Student: The target is a DUF1566 domain-containing protein from Burkholderiales: MQQVQIPPLAEGEVYVCSVGDRRGELTHLILLPGDNERASQPDQQKWAEEIKGGDLPTLAEHALMREHCPEEFKDAVYWSKRNDGDGFAWSTDFGSGIQYCDDEDDNFRARRVRRFKG

The starting nanobody, numbered sequentially along its chain, is: QVQLVESGGGLVQAGGSLRLSCVVSGSISNVKSIGWYRQAPGKQRELVAAISDDGSTKYVDSVKGRFTISKDNAKKTVYLQMNSLKPEDTADYFCNLKRKSDPLEMVWGQGTQVTVSS

Here is the predicted structure of the unmutated complex.
Amino acid sequence: MQQVQIPPLAEGEVYVCSVGDRRGELTHLILLPGDNERASQPDQQKWAEEIKGGDLPTLAEHALMREHCPEEFKDAVYWSKRNDGDGFAWSTDFGSGIQYCDDEDDNFRARRVRRFKG
Amino acid sequence: QVQLVESGGGLVQAGGSLRLSCVVSGSISNVKSIGWYRQAPGKQRELVAAISDDGSTKYVDSVKGRFTISKDNAKKTVYLQMNSLKPEDTADYFCNLKRKSDPLEMVWGQGTQVTVSS
């Protein structure tokens, strides 16, 4: 039986899951501490990047976190990484699970992740 | 508590017009904005137009000049006037109300179908 090797976590980090690509390479998704006050999507992206390796989650990663660690999120709307560059960005309502495109200047919450190969 | 009821959808030929209505039941004293969103089959939901409590409006580029959002506070109703309709406008149209609260409270309507035939 083979087990996925999970790297040591820093204080406040949460291991979410590991995702294999079509070549069999794993990426580990780690939720970083902090649940930022509501801000625009571009401001949340800047906030997420203040930690080395930090980033906003993708829409797929939001879905994974809503499944695996829902207790780490409020019943609220969270910005994702996806911004199409046209004044709109994508979010997940963690209460309902609905993902939708909205005005990037709406003030939603954010959490940040880091990813690493292993 | 607050409920949203959409009406005015239907089948229309390309180049035609429809007016959607979103009636709000309950208090509107703490409303940040009301918007119309649409979702075509197999696609994610996207903002079409929004009107803020101060009367300012925002539109997605694909509907600018064709769609107009407006409100009637006495009737607690938000309208979407849709002119010069195209087959690409075919979707379920949903009303959404955002409150000024923290965490941000949102309410969705059940939607109204718009079908634009060629």
């Amino acid at each position: 039986m083979q087990q996925v090797q999970i790297p040591p976590l820093a204080e406040g980090e949460v291991y979410v899951c590991s995702v294999g690509d079509r070549r069999g390479e794993l990426t580990h998704l780690i939720l970083l501490p902090g649940d930022n006050e509501r801000a625009s999507q571009p401001d949340q992206q800047k906030w997420a990047e203040e930690i080395k390796g930090g980033d906003l989650p993708t829409l797929a990663e939001h879905a994974l976190m809503r499944e695996h660690c829902p207790e780490e999120f409020k019943d609220a709307v969270y910005w994702s990484k996806r911004n199409d560059g046209d004044g709109f960005a994508w979010s997940t309502d963690f209460g309902s699970g609905i993902q939708y495109c909205d005005d990037e200047d709406d003030n939603f919450r954010a959490r940040r992740v880091r990813r690493f190969k292993g | 508590q607050v409920q949203l009821v959409e009406s005015g959808g239907g089948l229309v030929q390309a180049g035609g017009s429809l007016r959607l209505s979103c009636v709000v039941s309950g208090s509107i004293s703490n409303v940040k904005s009301i918007g119309w969103y649409r979702q075509a089959p197999g696609k994610q939901r996207e903002l079409v137009a929004a009107i803020s409590d101060d009367g300012s409006t925002k539109y997605v580029d694909s509907v600018k000049g064709r769609f107009t959002i407006s409100k009637d506070n006495a009737k607690k109703t938000v309208y979407l006037q849709m002119n010069s309709l195209k087959p690409e406008d075919t979707a379920d149209y949903f009303c959404n109300l955002k409150r000024k609260s923290d965490p941000l409270e949102m309410v969705w309507g059940q939607g109204t179908q718009v079908t634009v035939s060629s």

Tutor: Every structure and binding effect here comes from computation, and none has been measured.

Student: Do A50N and E105D make this nanobody a better binder?

Tutor: No, a worse one, by prediction. Neither the binder's Ala50 in CDR2 nor its Glu105 in CDR3 has a steady target contact, and the mutant cannot be placed with confidence, so the contacts don't explain the loss. The starting design remains the reference.

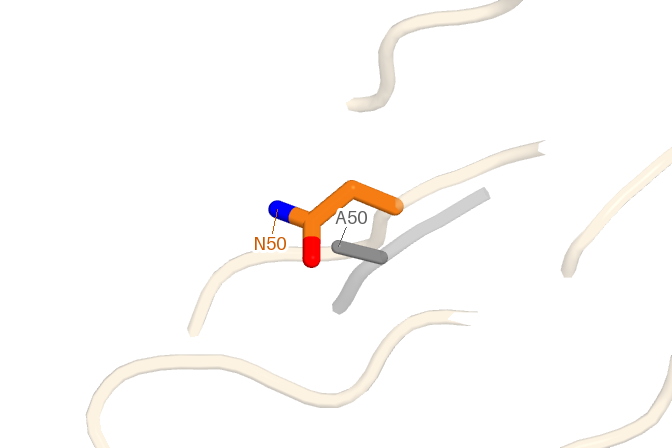
A50N is shown with no target residue close enough to draw; in close-ups, old side chains are gray, new ones orange and target residues blue. Throughout, dashed lines are the polar contacts of just the one model drawn; a bond that most other predictions lack is treated as absent in the text.

Student: So if I introduce D102R and L104A, does binding go down?

Tutor: Yes, it is predicted to drop. In CDR3, the binder's Asp102 forms a salt bridge with the target's loop residue Arg38, and Leu104 rests against the target's Phe108. The mutant's pose is uncertain, but arginine could repel Arg38, and alanine offers the ring less surface. Neither is kept.

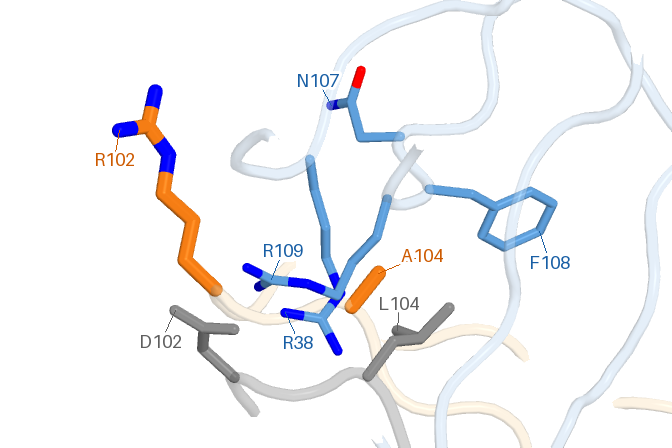
D102R and L104A are shown with the target's Arg38, Asn107, Phe108 and Arg109.

Student: Tell me whether Y59D, D102W and L104T affect how the binder binds the target.

Tutor: They seem to: predicted binding weakens, and no reliable pose emerges. The binder's Tyr59 in CDR2 only grazes the target's Phe88. Tryptophan cannot keep the salt bridge to Arg38, and threonine is less hydrophobic than leucine, but no single substitution can be blamed.

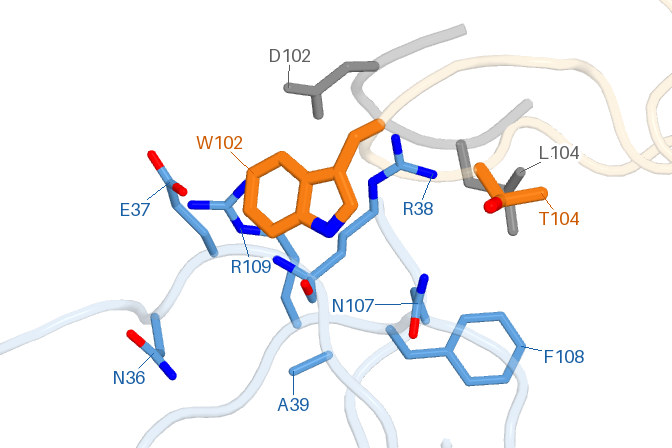
D102W and L104T, laid onto the reference pose, are shown with the target's Arg38 and Phe108.

Student: Do D54S and L104I improve complementarity at the interface?

Tutor: No, modelled binding worsens. The binder's Asp54 in CDR2 makes no lasting contact. Isoleucine branches closer to the backbone than leucine and might fit differently against the target's Phe108, though without a trustworthy pose that is a guess.

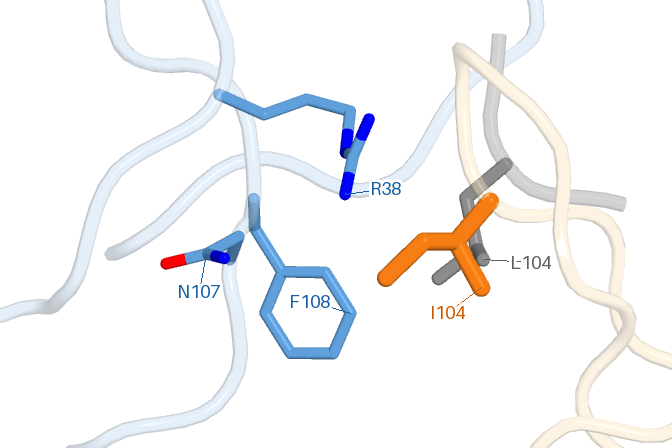
L104I is shown with the target's Arg38, Asn107 and Phe108.

Student: Assess whether the K58F, S101T, D102N mutant is likely to gain or lose affinity.

Tutor: It is likely to lose affinity, and its placement is unresolved. The binder's Lys58 in CDR2 lies against the target's Phe88 and forms a salt bridge with Asp103, both strand residues. Phenylalanine removes that charge pair, while asparagine removes the one with Arg38, which the binder's Ser101 only brushes. The reference stands.

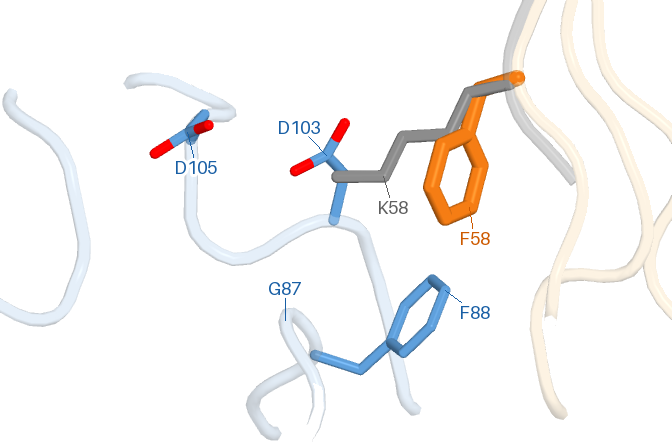
K58F, laid onto the reference pose, is shown with the target's Gly87, Phe88, Asp103 and Asp105.

Student: Do D102Y and M106I make it a better binder?

Tutor: Yes, they are predicted to. The binder's Tyr102 trades the Arg38 salt bridge for contact with the target's Lys74. Further along CDR3, Met106 touches the target's strand residues Val77 and Tyr100, whereas Ile106 retains only Val77. These contacts don't clearly explain the gain, but they suggest that salt bridge is dispensable. This mutant becomes the reference.

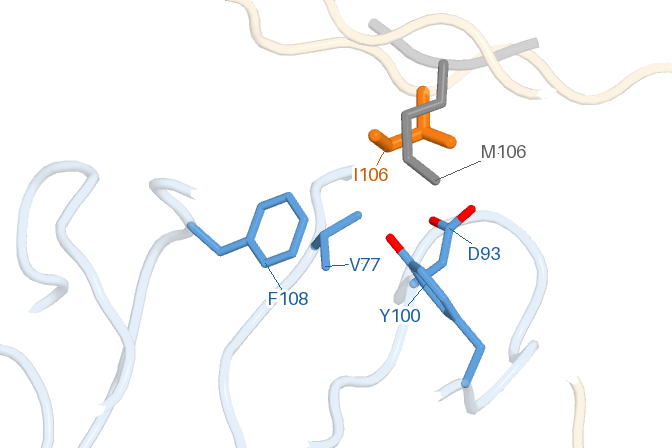
M106I is shown with the target's Val77, Asp93, Tyr100 and Phe108.

Student: So if I introduce K58Y, Y59K and Y102M, does binding go down?

Tutor: Yes, it drops sharply in the prediction, leaving no dependable pose. The binder's Lys58 again gives way to a neutral ring, which cannot form a salt bridge with the target's Asp103. That may matter, but the tyrosines beside the target's Phe88 and Lys74 are replaced too.

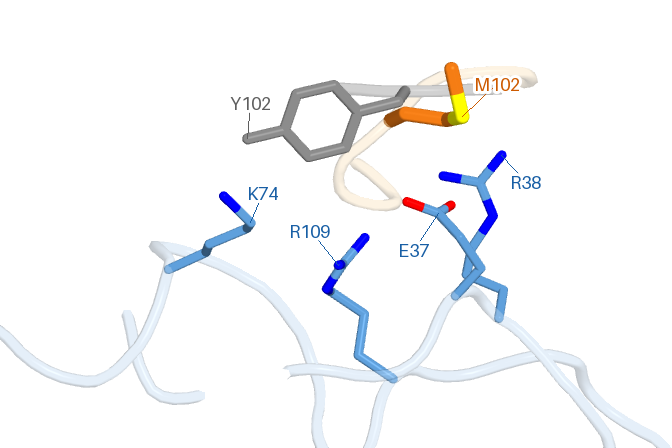
Y102M, laid onto the reference pose, is shown with the target's Glu37, Arg38, Lys74 and Arg109.

Student: Tell me whether Y59V and K98I affect binding.

Tutor: They appear to: computed binding weakens. The binder's Lys98 in CDR3 forms salt bridges with the target's Asp102 and Asp106 and leans against Phe108. The mutant's pose is unclear, but isoleucine cannot balance those acids, which probably costs more than altering the faint contact of the binder's Tyr59.

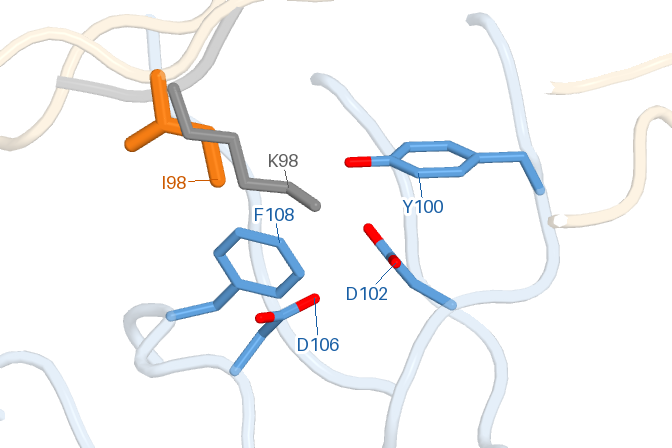
K98I, laid onto the reference pose, is shown with the target's Tyr100, Asp102, Asp106 and Phe108.

Student: Do Y102W and I106Y improve complementarity?

Tutor: No, predicted binding is much worse. In the reference, the binder's Tyr102 meets the target's Lys74, and Ile106 meets Val77. Both replacements are bulkier and may not fit, although there is no credible pose in which to see a clash.

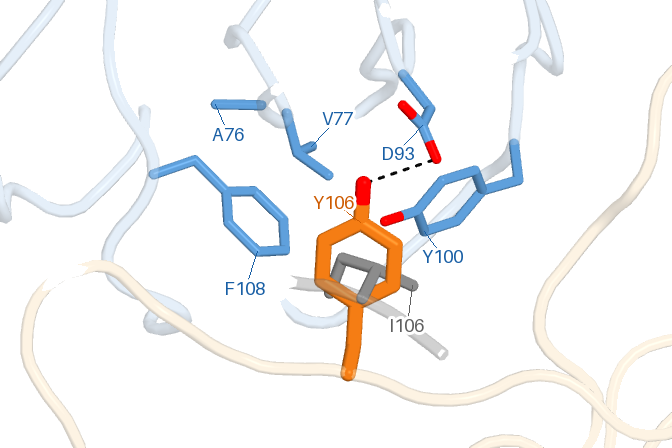
I106Y is shown with the target's Val77, Asp93, Tyr100 and Phe108.

Student: Assess whether the Y59I, K98Y mutant is likely to gain or lose affinity.

Tutor: It is likely to lose a great deal, and it has no settled position on the target. Tyrosine takes away the charge the binder's Lys98 offers to the target's Asp102 and Asp106. Both Lys98 mutants so far also replace Tyr59, however, so the two effects are entangled.

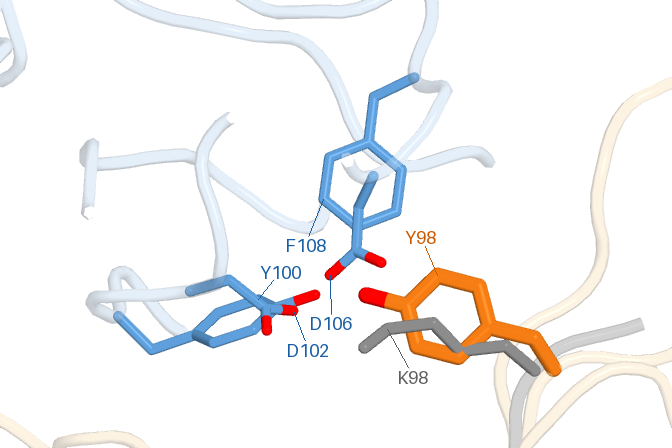
K98Y, laid onto the reference pose, is shown with the target's Tyr100, Asp102, Asp106 and Phe108.

Student: Do A50N, Y102D and E105D make the reference a better binder?

Tutor: Yes, according to the prediction, and all three carry forward. The binder's Asp102 leaves Lys74 behind and restores the salt bridge to the target's Arg38. Where Glu105 had no steady partner, the shorter Asp105 also pairs with Arg38, touches the target's Ala76 and hydrogen-bonds to the backbone of Val77. The binder's Asn50 makes no stable contact.

This sequence differs from the first mutant only in having Ile106 instead of Met106, so the effect of A50N and E105D seems to depend on their context.

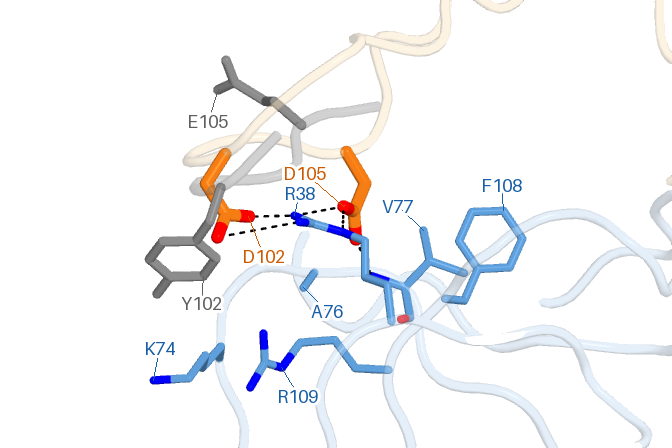
E105D and Y102D are shown with the target's Arg38, Lys74, Ala76 and Val77.

Student: So if I introduce D102A, L104S and D105S, does binding go down?

Tutor: No, predicted binding holds about steady. Both salt bridges to the target's Arg38 disappear, as does the hydrogen bond to Val77, and the binder's Ala102 finds no regular partner. Ser104 touches the target's Ala76, where leucine only skimmed Asp75, and Ser105 now meets Asp75. These contacts may compensate, or the exposed charge pairs may be worth little. The reference is unchanged.

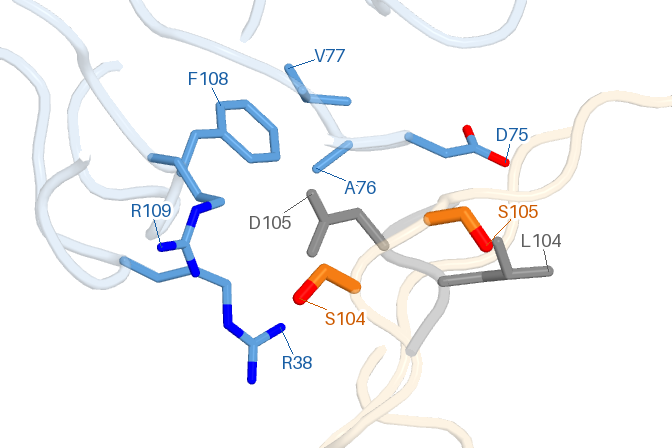
D105S and L104S are shown with the target's Arg38, Asp75, Ala76 and Val77.

Student: Tell me whether K98Y and L104N affect binding.

Tutor: They seem to: modelled binding weakens greatly, with no convincing pose. This time the binder's Tyr59 is intact, and Leu104 has little contact to lose. That points toward Lys98 and its salt bridges with the target's Asp102 and Asp106, though it doesn't isolate them.

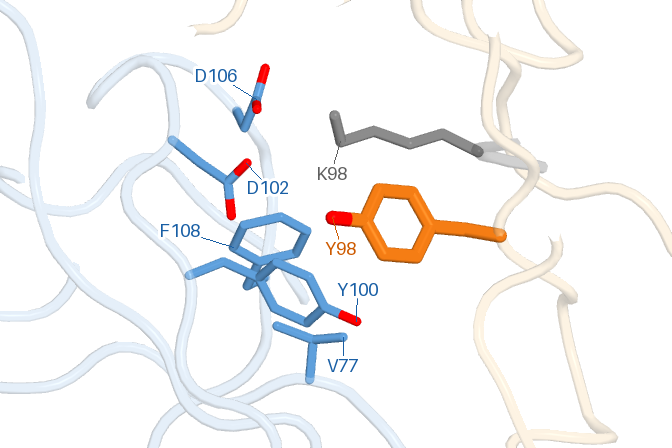
K98Y is shown with the target's Tyr100, Asp102, Asp106 and Phe108.

Student: Do K98R, P103V and D105L improve complementarity?

Tutor: No, computed binding is far worse, and the pose is indeterminate. Arginine preserves the charge of the binder's Lys98 but has a broader tip. Leucine cannot reproduce the bonds from the binder's Asp105 to the target's Arg38 and Val77, and losing Pro103, which is only lightly in contact, may loosen CDR3. Any of these could contribute.

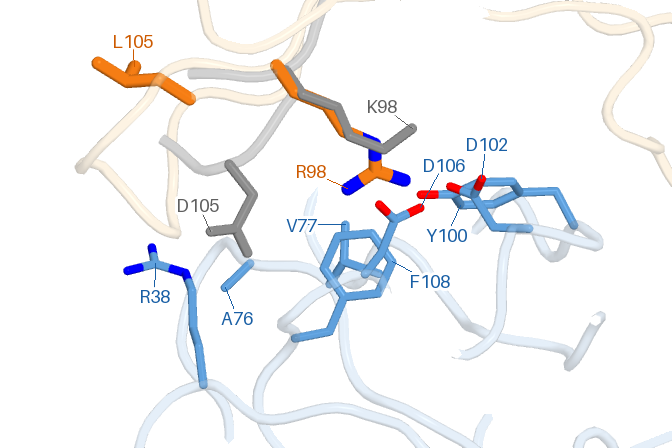
K98R and D105L, laid onto the reference pose, are shown with the target's Arg38, Val77, Asp102 and Asp106.

Student: Assess whether the D102S, I106Y mutant is likely to gain or lose affinity.

Tutor: It is likely to lose substantially, and it cannot be positioned reliably. The binder's Ile106 now nestles against the target's Val77, Asp93 and Tyr100. Serine gives up a salt bridge to Arg38, but alanine was tolerated there, so suspicion falls on the rigid tyrosine ring, present in an earlier large loss too.

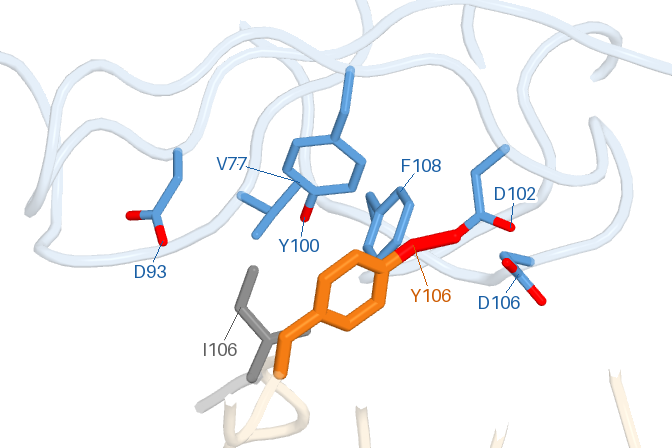
I106Y is shown with the target's Val77, Asp93, Tyr100 and Asp102.

Student: Do D102G and I106R make it a better binder?

Tutor: Yes, a far better one by prediction, and it becomes the reference. The binder's Gly102 replaces the salt bridge to Arg38 with a hydrogen bond from its backbone. Arg106 lets go of the target's Val77 and Asp93, stays against Tyr100 and forms a salt bridge with the target's Asp102. A long, flexible, positive side chain plausibly suits this aromatic and acidic patch, though glycine may share the credit.

The pose also shifts. The binder's Ser33 and Asn50 gain hydrogen bonds to the target's Asp106 and Asp103, respectively, and Leu47 meets the target's Asp102. The binder's Tyr37 loses its packing against the target's Tyr100 and Asp102, and Arg45 parts from Ile98.

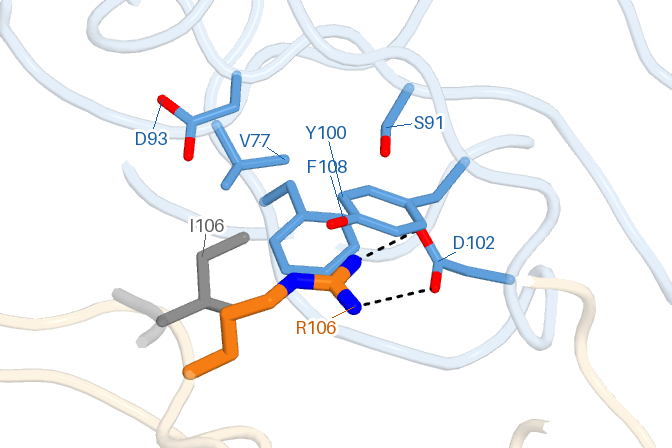
I106R is shown with the target's Val77, Asp93, Tyr100 and Asp102.

Student: So if I introduce S33D, S52F and S101A, does binding go down?

Tutor: Yes, the prediction falls steeply, and the pose becomes doubtful. The binder's Ser33 in CDR1 hydrogen-bonds to the target's Asp106, which aspartate would probably repel. Phenylalanine adds bulk where Ser52 in CDR2 just reaches the target's Asp103. The binder's Ser101 bonds to Arg38 through its backbone, which alanine could in principle still do. None is kept.

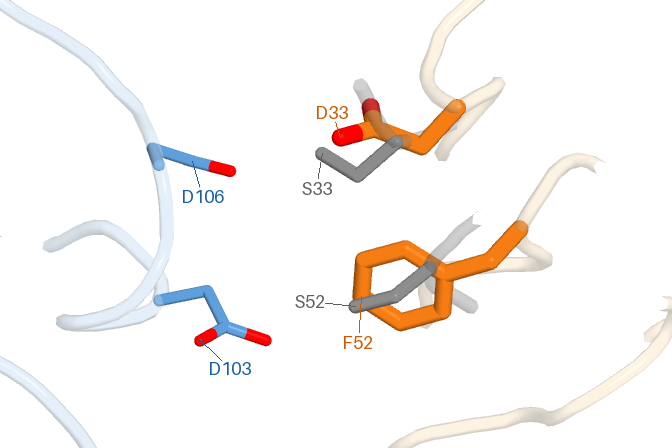
S33D and S52F are shown with the target's Asp103 and Asp106.

Student: Which design comes out best overall?

Tutor: The one carrying A50N, D102G, E105D and M106R relative to the start. Its predicted binding is far better, and its interface is modelled with confidence.

Its sequence is: QVQLVESGGGLVQAGGSLRLSCVVSGSISNVKSIGWYRQAPGKQRELVANISDDGSTKYVDSVKGRFTISKDNAKKTVYLQMNSLKPEDTADYFCNLKRKSGPLDRVWGQGTQVTVSS

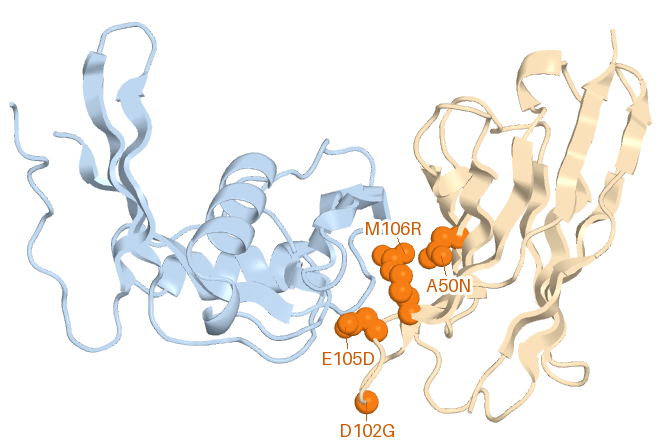
The final complex shows the target in pale blue and the binder in pale orange, with side chains that differ from the start as orange spheres.

Student: What does this target want from a binder?

Tutor: The predictions favor positive and hydrogen-bonding side chains facing its acidic stretch. The binder's Lys58 pairs with the target's Asp103 and Asp105, Lys98 with Asp106, and Arg106 with Asp102. The binder's Tyr37, Asn50 and Ser33 add hydrogen bonds to those acids.

The target's aromatic rings take nonpolar contact: Phe88 from the binder's framework Leu47 and Val60, and Tyr100 from Trp108 and the long side chains of Arg45 and Arg106. At the target's Arg38, the favored design uses the binder's Ser101 and Gly102 backbones and a short acid, Asp105, although salt bridges there appear replaceable.

The predictions discourage replacing the binder's Lys58 or Lys98, putting tyrosine at 106 or tryptophan at 102, and placing an acid at 33. Each was tried only alongside other substitutions, so these warnings remain inferences.